The target is a DNA-binding protein from Alcanivorax, possibly a single domain of it, and the binder is a 69-residue minibinder.

Target sequence: MALLLKGNVLGYKKVARTNNKTGEVIEQHYVGIQVPKENGYDGEAITYDIRISKQLFSEGLAAHYEKFKGQEVYVPVFPSVWKGEKSAGINWFFSGDGKPKGVKA

Starting design: QEVSKREFEEILEWARSFLEKYPSGPFSIIIFPVEEGGKRYFQLEVGEYDEDLDEPLPNTYRTFRFPIN

This is the structural model for those sequences.
Amino acid sequence: MALLLKGNVLGYKKVARTNNKTGEVIEQHYVGIQVPKENGYDGEAITYDIRISKQLFSEGLAAHYEKFKGQEVYVPVFPSVWKGEKSAGINWFFSGDGKPKGVKA
Amino acid sequence: QEVSKREFEEILEWARSFLEKYPSGPFSIIIFPVEEGGKRYFQLEVGEYDEDLDEPLPNTYRTFRFPIN
């Protein structure tokens, strides 16, 4: 059973982050999914950055999603709702194998 | 495995409110739907959060379930 996000595939991006405890630079991988904004202007949309786990990246999920760029798909996701001392937010992650649903091979 | 937008938005808001009550942190709640024995639940996994790596910490979770009617 999975939560599905319906949206237009924007493509892959990589973000470099520094681990402040070790000084190590790590790479984090995302797929952008664009969803029409509820009660928005015509053409107005919001973007979800869906994190690709290290395992799913090694399995080629980023390259897989690049094939659907510009297409509307159902994306299996789960949120992590978080709070720290100075900030809070929601991070979205691919669930399961991460592959898009409702598409043709 | 259908979950309504209202049902999901309600559990998200509950999670945000829950975390706001606790001054310590950083904490996170992972939320996903599950089905067992023909019944549906939101499974919530509450644990520590790594702000540097922007992700939940492994092996720190406590699990809760809320029925989806």

The binder's first strand pairs with a target strand, joining Phe27, Ile29 and Ile31 by backbone hydrogen bonds to target Lys83, Val81 and Pro79. The binder's helix lies alongside, covering target Leu3, Pro79, Val81 and Trp92. Binder residues 52–55 reach a more polar patch around target Arg17, Gln28, Arg51 and Asn91.

All structures and binding effects described here are computed predictions, not laboratory measurements. Each mutant is built on the current lead, the best design so far, and swaps always refer to binder residues.

## Mutant 1

I29M changes the strand residue paired with target Val81, and E51N a loop residue that only grazes the target near Trp82. According to the prediction, this mutant binds far worse than the starting design. No reliable pose emerges. Losing isoleucine's strand-favoring branched side chain may unsettle the pairing, although the swaps are not separated.

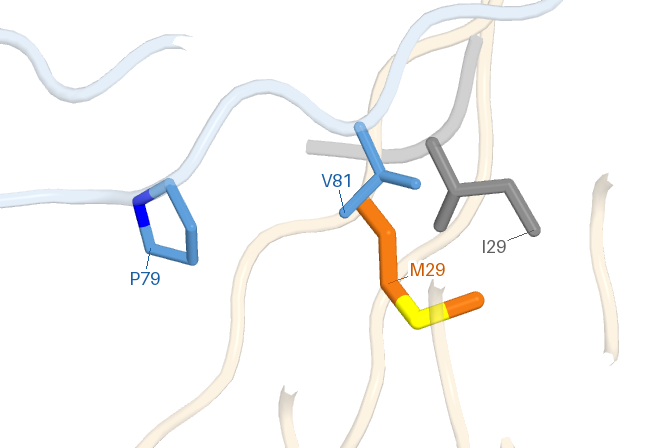
I29M beside target Pro79 and Val81, with the old side chain gray, the new one orange and target residues blue. In every panel, a dashed line is a polar contact in that particular model; a bond that most other predictions lack is treated as absent in the text.

## Mutant 2

F8K replaces a ring resting on target Leu3, Pro79 and Trp92. Y49M and D54T alter two hydrogen-bond partners of target Asn91, which also touch target Trp82 and Arg17, respectively. The binder is now expected to bind much less readily, and the model cannot place it with confidence. Putting charged lysine into a hydrophobic patch is one plausible cause.

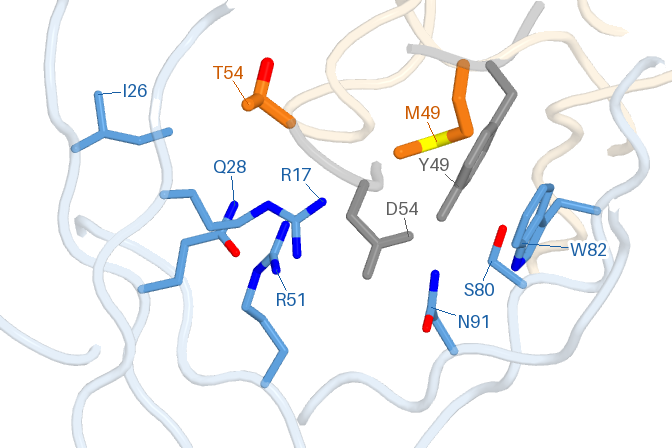
D54T and Y49M, laid onto the earlier design's pose, near target Arg17, Arg51, Trp82 and Asn91.

## Mutant 3

L53E changes a leucine lying against target Asn19 and Ile26, while D54W removes the aspartate contacting target Arg17, Arg51 and Asn91. Against the current lead, predicted binding is weaker. Glu53 gains a salt bridge to target Lys54 but leaves Asn19, and Trp54 retains only the backbone bond to Arg51. A bulky ring probably suits this polar site poorly.

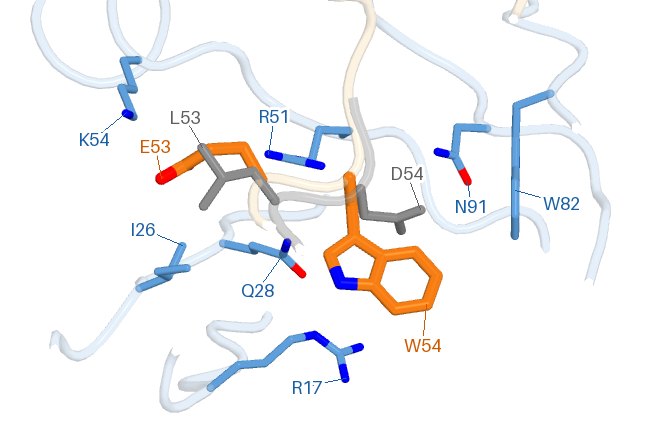
D54W and L53E with target Arg17, Ile26, Arg51, Lys54 and Asn91.

## Mutant 4

L12M alters a helix residue touching target Pro79, and D54N neutralizes the aspartate beside target Arg17, Arg51 and Asn91. The model has this mutant binding better, so it becomes the current lead. Met12 reaches target Val81 and Ile90 as well as Pro79, while Asn54 keeps the same partners, now bonding to Asn91 through its backbone. Fuller hydrophobic coverage by flexible methionine may help, though either swap could contribute.

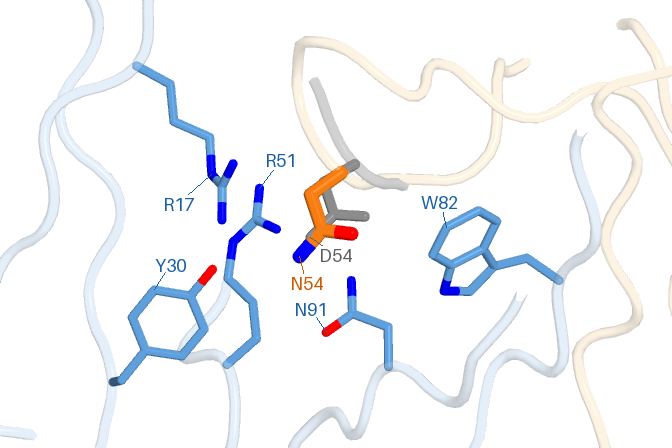
D54N among target Arg17, Tyr30, Arg51, Trp82 and Asn91.

## Mutant 5

E7Q changes a helix position with no lasting target contact, and S28A a serine against target Trp82. The binder is predicted to bind less readily. Ala28 still touches Trp82 and Gln7 remains uninvolved. Binder Val3 loses the contact with target Leu3 that it has in the lead, but the local contacts offer no clear explanation.

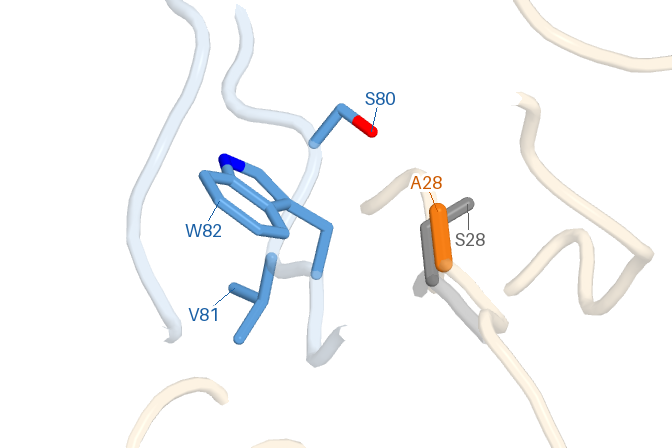
S28A beside target Ser80, Val81 and Trp82.

## Mutant 6

E2F changes a residue without a steady partner, E20A one touching target Lys83, and I29N the strand partner of target Val81. Compared with the current lead, modelled binding is far weaker, with no dependable pose. Both replacements of Ile29 accompany this result, suggesting that it supports the paired strand, though neither is tested alone.

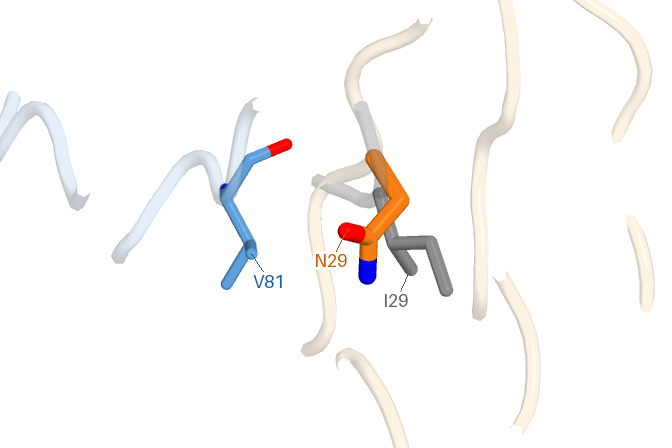
I29N opposite target Val81.

## Mutant 7

L19V shortens a helix residue spanning target Val81, Trp82 and Lys83. E51K reverses the charge of a residue that, in the lead, touches target Trp82 and hydrogen-bonds to Ser87. According to the prediction, the mutant binds worse. Val19 reaches only Val81, and Lys51 merely brushes target Glu85 and Ser87. Reduced coverage around Trp82 is a likely cost.

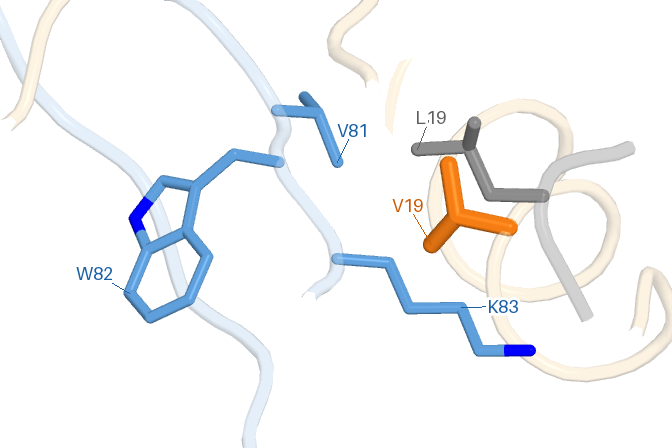
L19V facing target Val81, Trp82 and Lys83.

## Mutant 8

V3L enlarges a residue touching target Leu3, and I30L reshapes one lying on target Phe78 and Ser80. The binder is now expected to bind less readily. Leu30 keeps both neighbors, but the new leucine at position 3 has no steady contact, and binder Asn54 loses its backbone bond to target Asn91. These small losses may explain the decline.

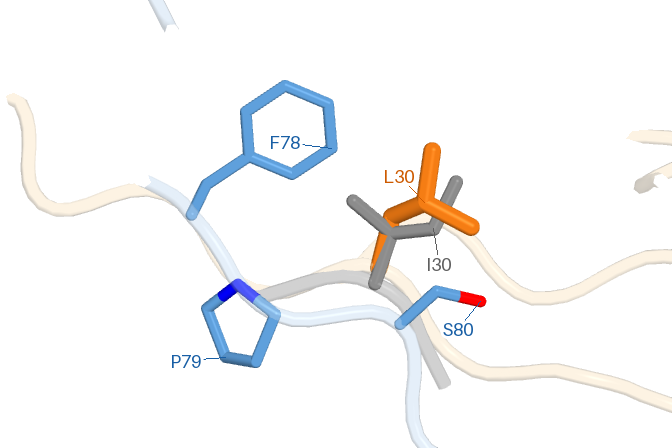
I30L with target Phe78, Pro79 and Ser80.

## Mutant 9

F27A trims the residue backbone-paired with target Lys83. S28A and Y49F each remove a hydroxyl beside target Trp82, the tyrosine's being bonded to target Asn91. Predicted binding is tighter, and all three swaps enter the current lead. The pairing and Trp82 contacts persist, while the tyrosine's hydrogen bond disappears. Binder Pro26 now meets target Gly84 and Glu85, perhaps because the smaller Ala27 allows a closer approach. S28A also appears in the lower-ranked mutant 5, so it is unlikely to explain the gain alone.

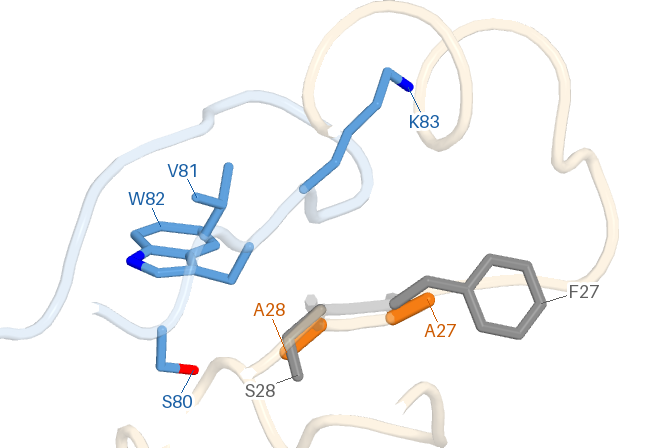
F27A and S28A along target Ser80, Val81, Trp82 and Lys83.

## Mutant 10

A28I adds bulk beside target Trp82. N54D restores a charge at the residue bonded to target Arg51 and Asn91, and E55D shortens one contacting target Ile26, Gln28 and Arg51. The model has this mutant binding worse than the current lead. Ile28 adds target Ser80 and Asp54 forms a salt bridge with target Arg17, but Asp55 keeps only Arg51. Its lost reach may outweigh those additions.

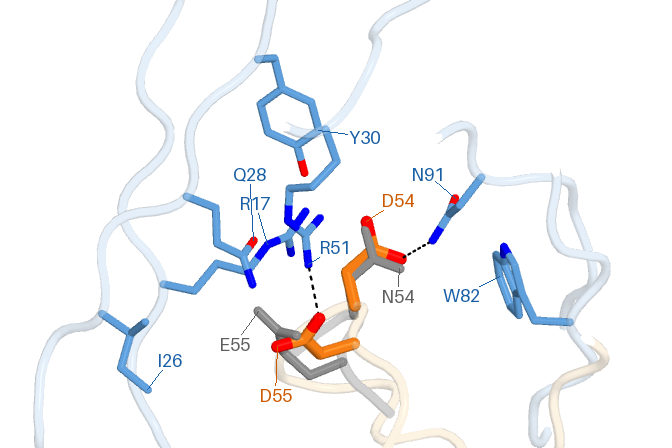
N54D and E55D with target Arg17, Ile26, Gln28, Arg51 and Asn91.

## Mutant 11

L19F enlarges the residue over target Val81, Trp82 and Lys83, and N54A removes the amide bonded to target Asn91. The binder is predicted to bind far less readily. Phe19 keeps its neighbors, but Ala54 loses Asn91, and binder Met12 slips off target Pro79. The missing polar bond, displacement by the larger ring, or both could be responsible.

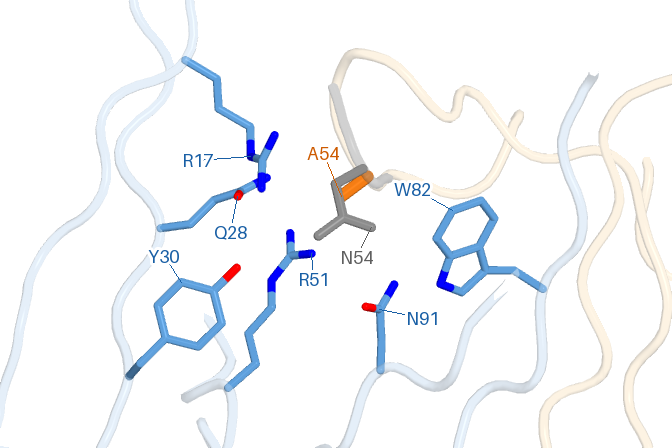
N54A near target Arg17, Gln28, Arg51 and Asn91.

## Mutant 12

I30N puts a polar side chain against target Phe78 and Ser80, and F64L changes a residue with no stable target contact. Modelled binding is tighter, making this the current lead. Asn30 still touches Phe78 and adds a hydrogen bond to Ser80, which neither isoleucine nor leucine side chains can offer. That is a plausible benefit, although Leu64, still without a target partner, could act indirectly.

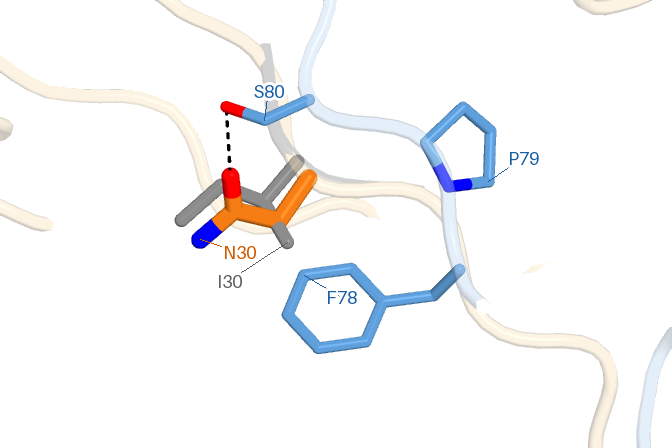
I30N beside target Phe78, Pro79 and Ser80.

## Mutant 13

P33V replaces a proline against target Met1, Ala2 and Leu3, and F49Y returns the hydroxyl beside target Trp82. According to the prediction, the mutant binds worse. Val33 loses Ala2. Tyr49 regains its bond to target Asn91, but binder Glu51 loses target Trp82 and Ser87, so the restored bond may come at a neighbor's expense.

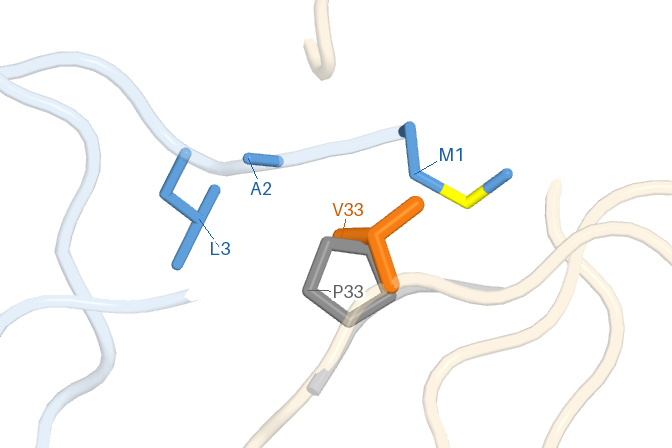
P33V with target Met1, Ala2 and Leu3.

## Mutant 14

F8M replaces the ring on target Leu3, Pro79 and Trp92, and R40V shortens a residue touching target Met1. E55Q neutralizes the glutamate bonded to target Gln28 and Arg51. The binder is now expected to bind less readily. Val40 keeps Met1, but Met8 misses Trp92, and Gln55 only touches target Ile26. The lost salt bridge and aromatic packing are both likely costs.

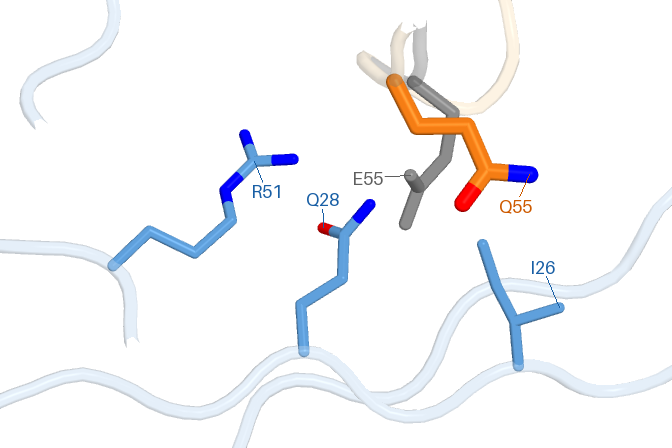
E55Q near target Ile26, Gln28 and Arg51.

## Mutant 15

A27P changes the backbone partner of target Lys83, and F49R places a charge against target Trp82. Relative to the current lead, predicted binding is weaker. Both contacts survive and Pro27 also packs against Lys83, but binder Pro26 leaves target Gly84. Proline may distort the approach to this loop, or arginine may suit Trp82 less than a ring does.

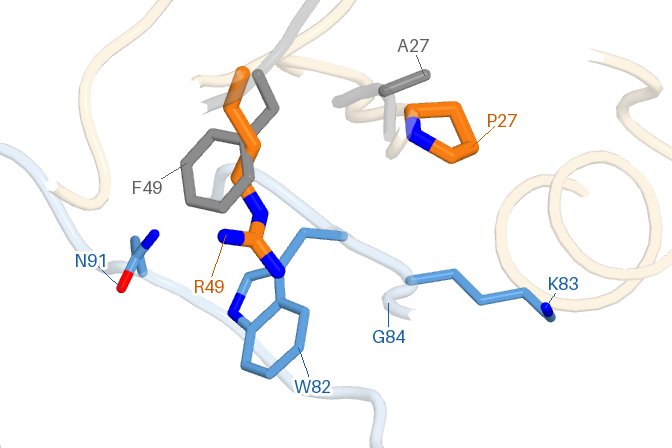
A27P and F49R with target Trp82, Lys83, Gly84 and Asn91.

## Mutant 16

A27L enlarges the residue paired with target Lys83, and F32V shrinks one resting on target Phe78. The model has this mutant binding worse. Both contacts remain, while binder Val3 and Pro33 lose target Leu3, and binder Glu55 loses target Ile26. A small shift of the binder is possible, but the cause is unclear.

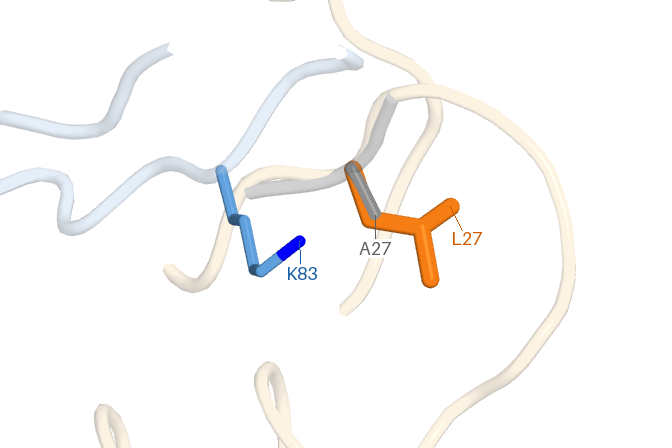
A27L opposite target Lys83.

## The resulting design

The best design overall is mutant 12, carrying L12M, F27A, S28A, I30N, Y49F, D54N and F64L. It is predicted to bind far better than the starting design, with a confidently modelled interface.

Final sequence: QEVSKREFEEIMEWARSFLEKYPSGPAAINIFPVEEGGKRYFQLEVGEFDEDLNEPLPNTYRTLRFPIN

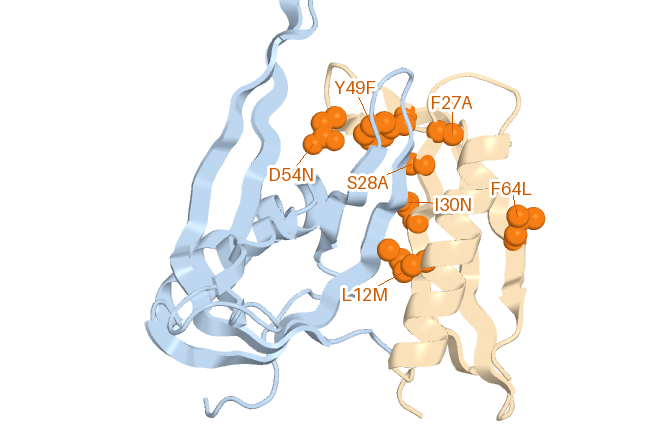
The whole final complex, with the target pale blue, the binder pale orange and side chains that differ from the start as orange spheres.

## What the target wants

The predictions favor a strand paired with target Pro79, Val81 and Lys83, with alanine at binder position 27, isoleucine at 29, and asparagine at 30 to meet target Ser80. Beside it, the hydrophobic target surface suits binder Phe8, Met12 and Leu19. Target Trp82 is well covered by binder Ala28, Phe49 and Glu51, and the target's N-terminus by binder Val3 and Pro33. In the polar patch, the predictions favor binder Asn54 for target Asn91, and Glu55, which has the charge for target Arg51 and the length for Gln28.

Changes to avoid, on the same predictions, are replacing Ile29, putting charge at position 8, resizing Leu19, placing tryptophan or alanine at 54, and shortening or neutralizing Glu55. An added salt bridge does not by itself ensure a predicted gain. Because every mutant combines swaps, these preferences for individual positions remain inferences.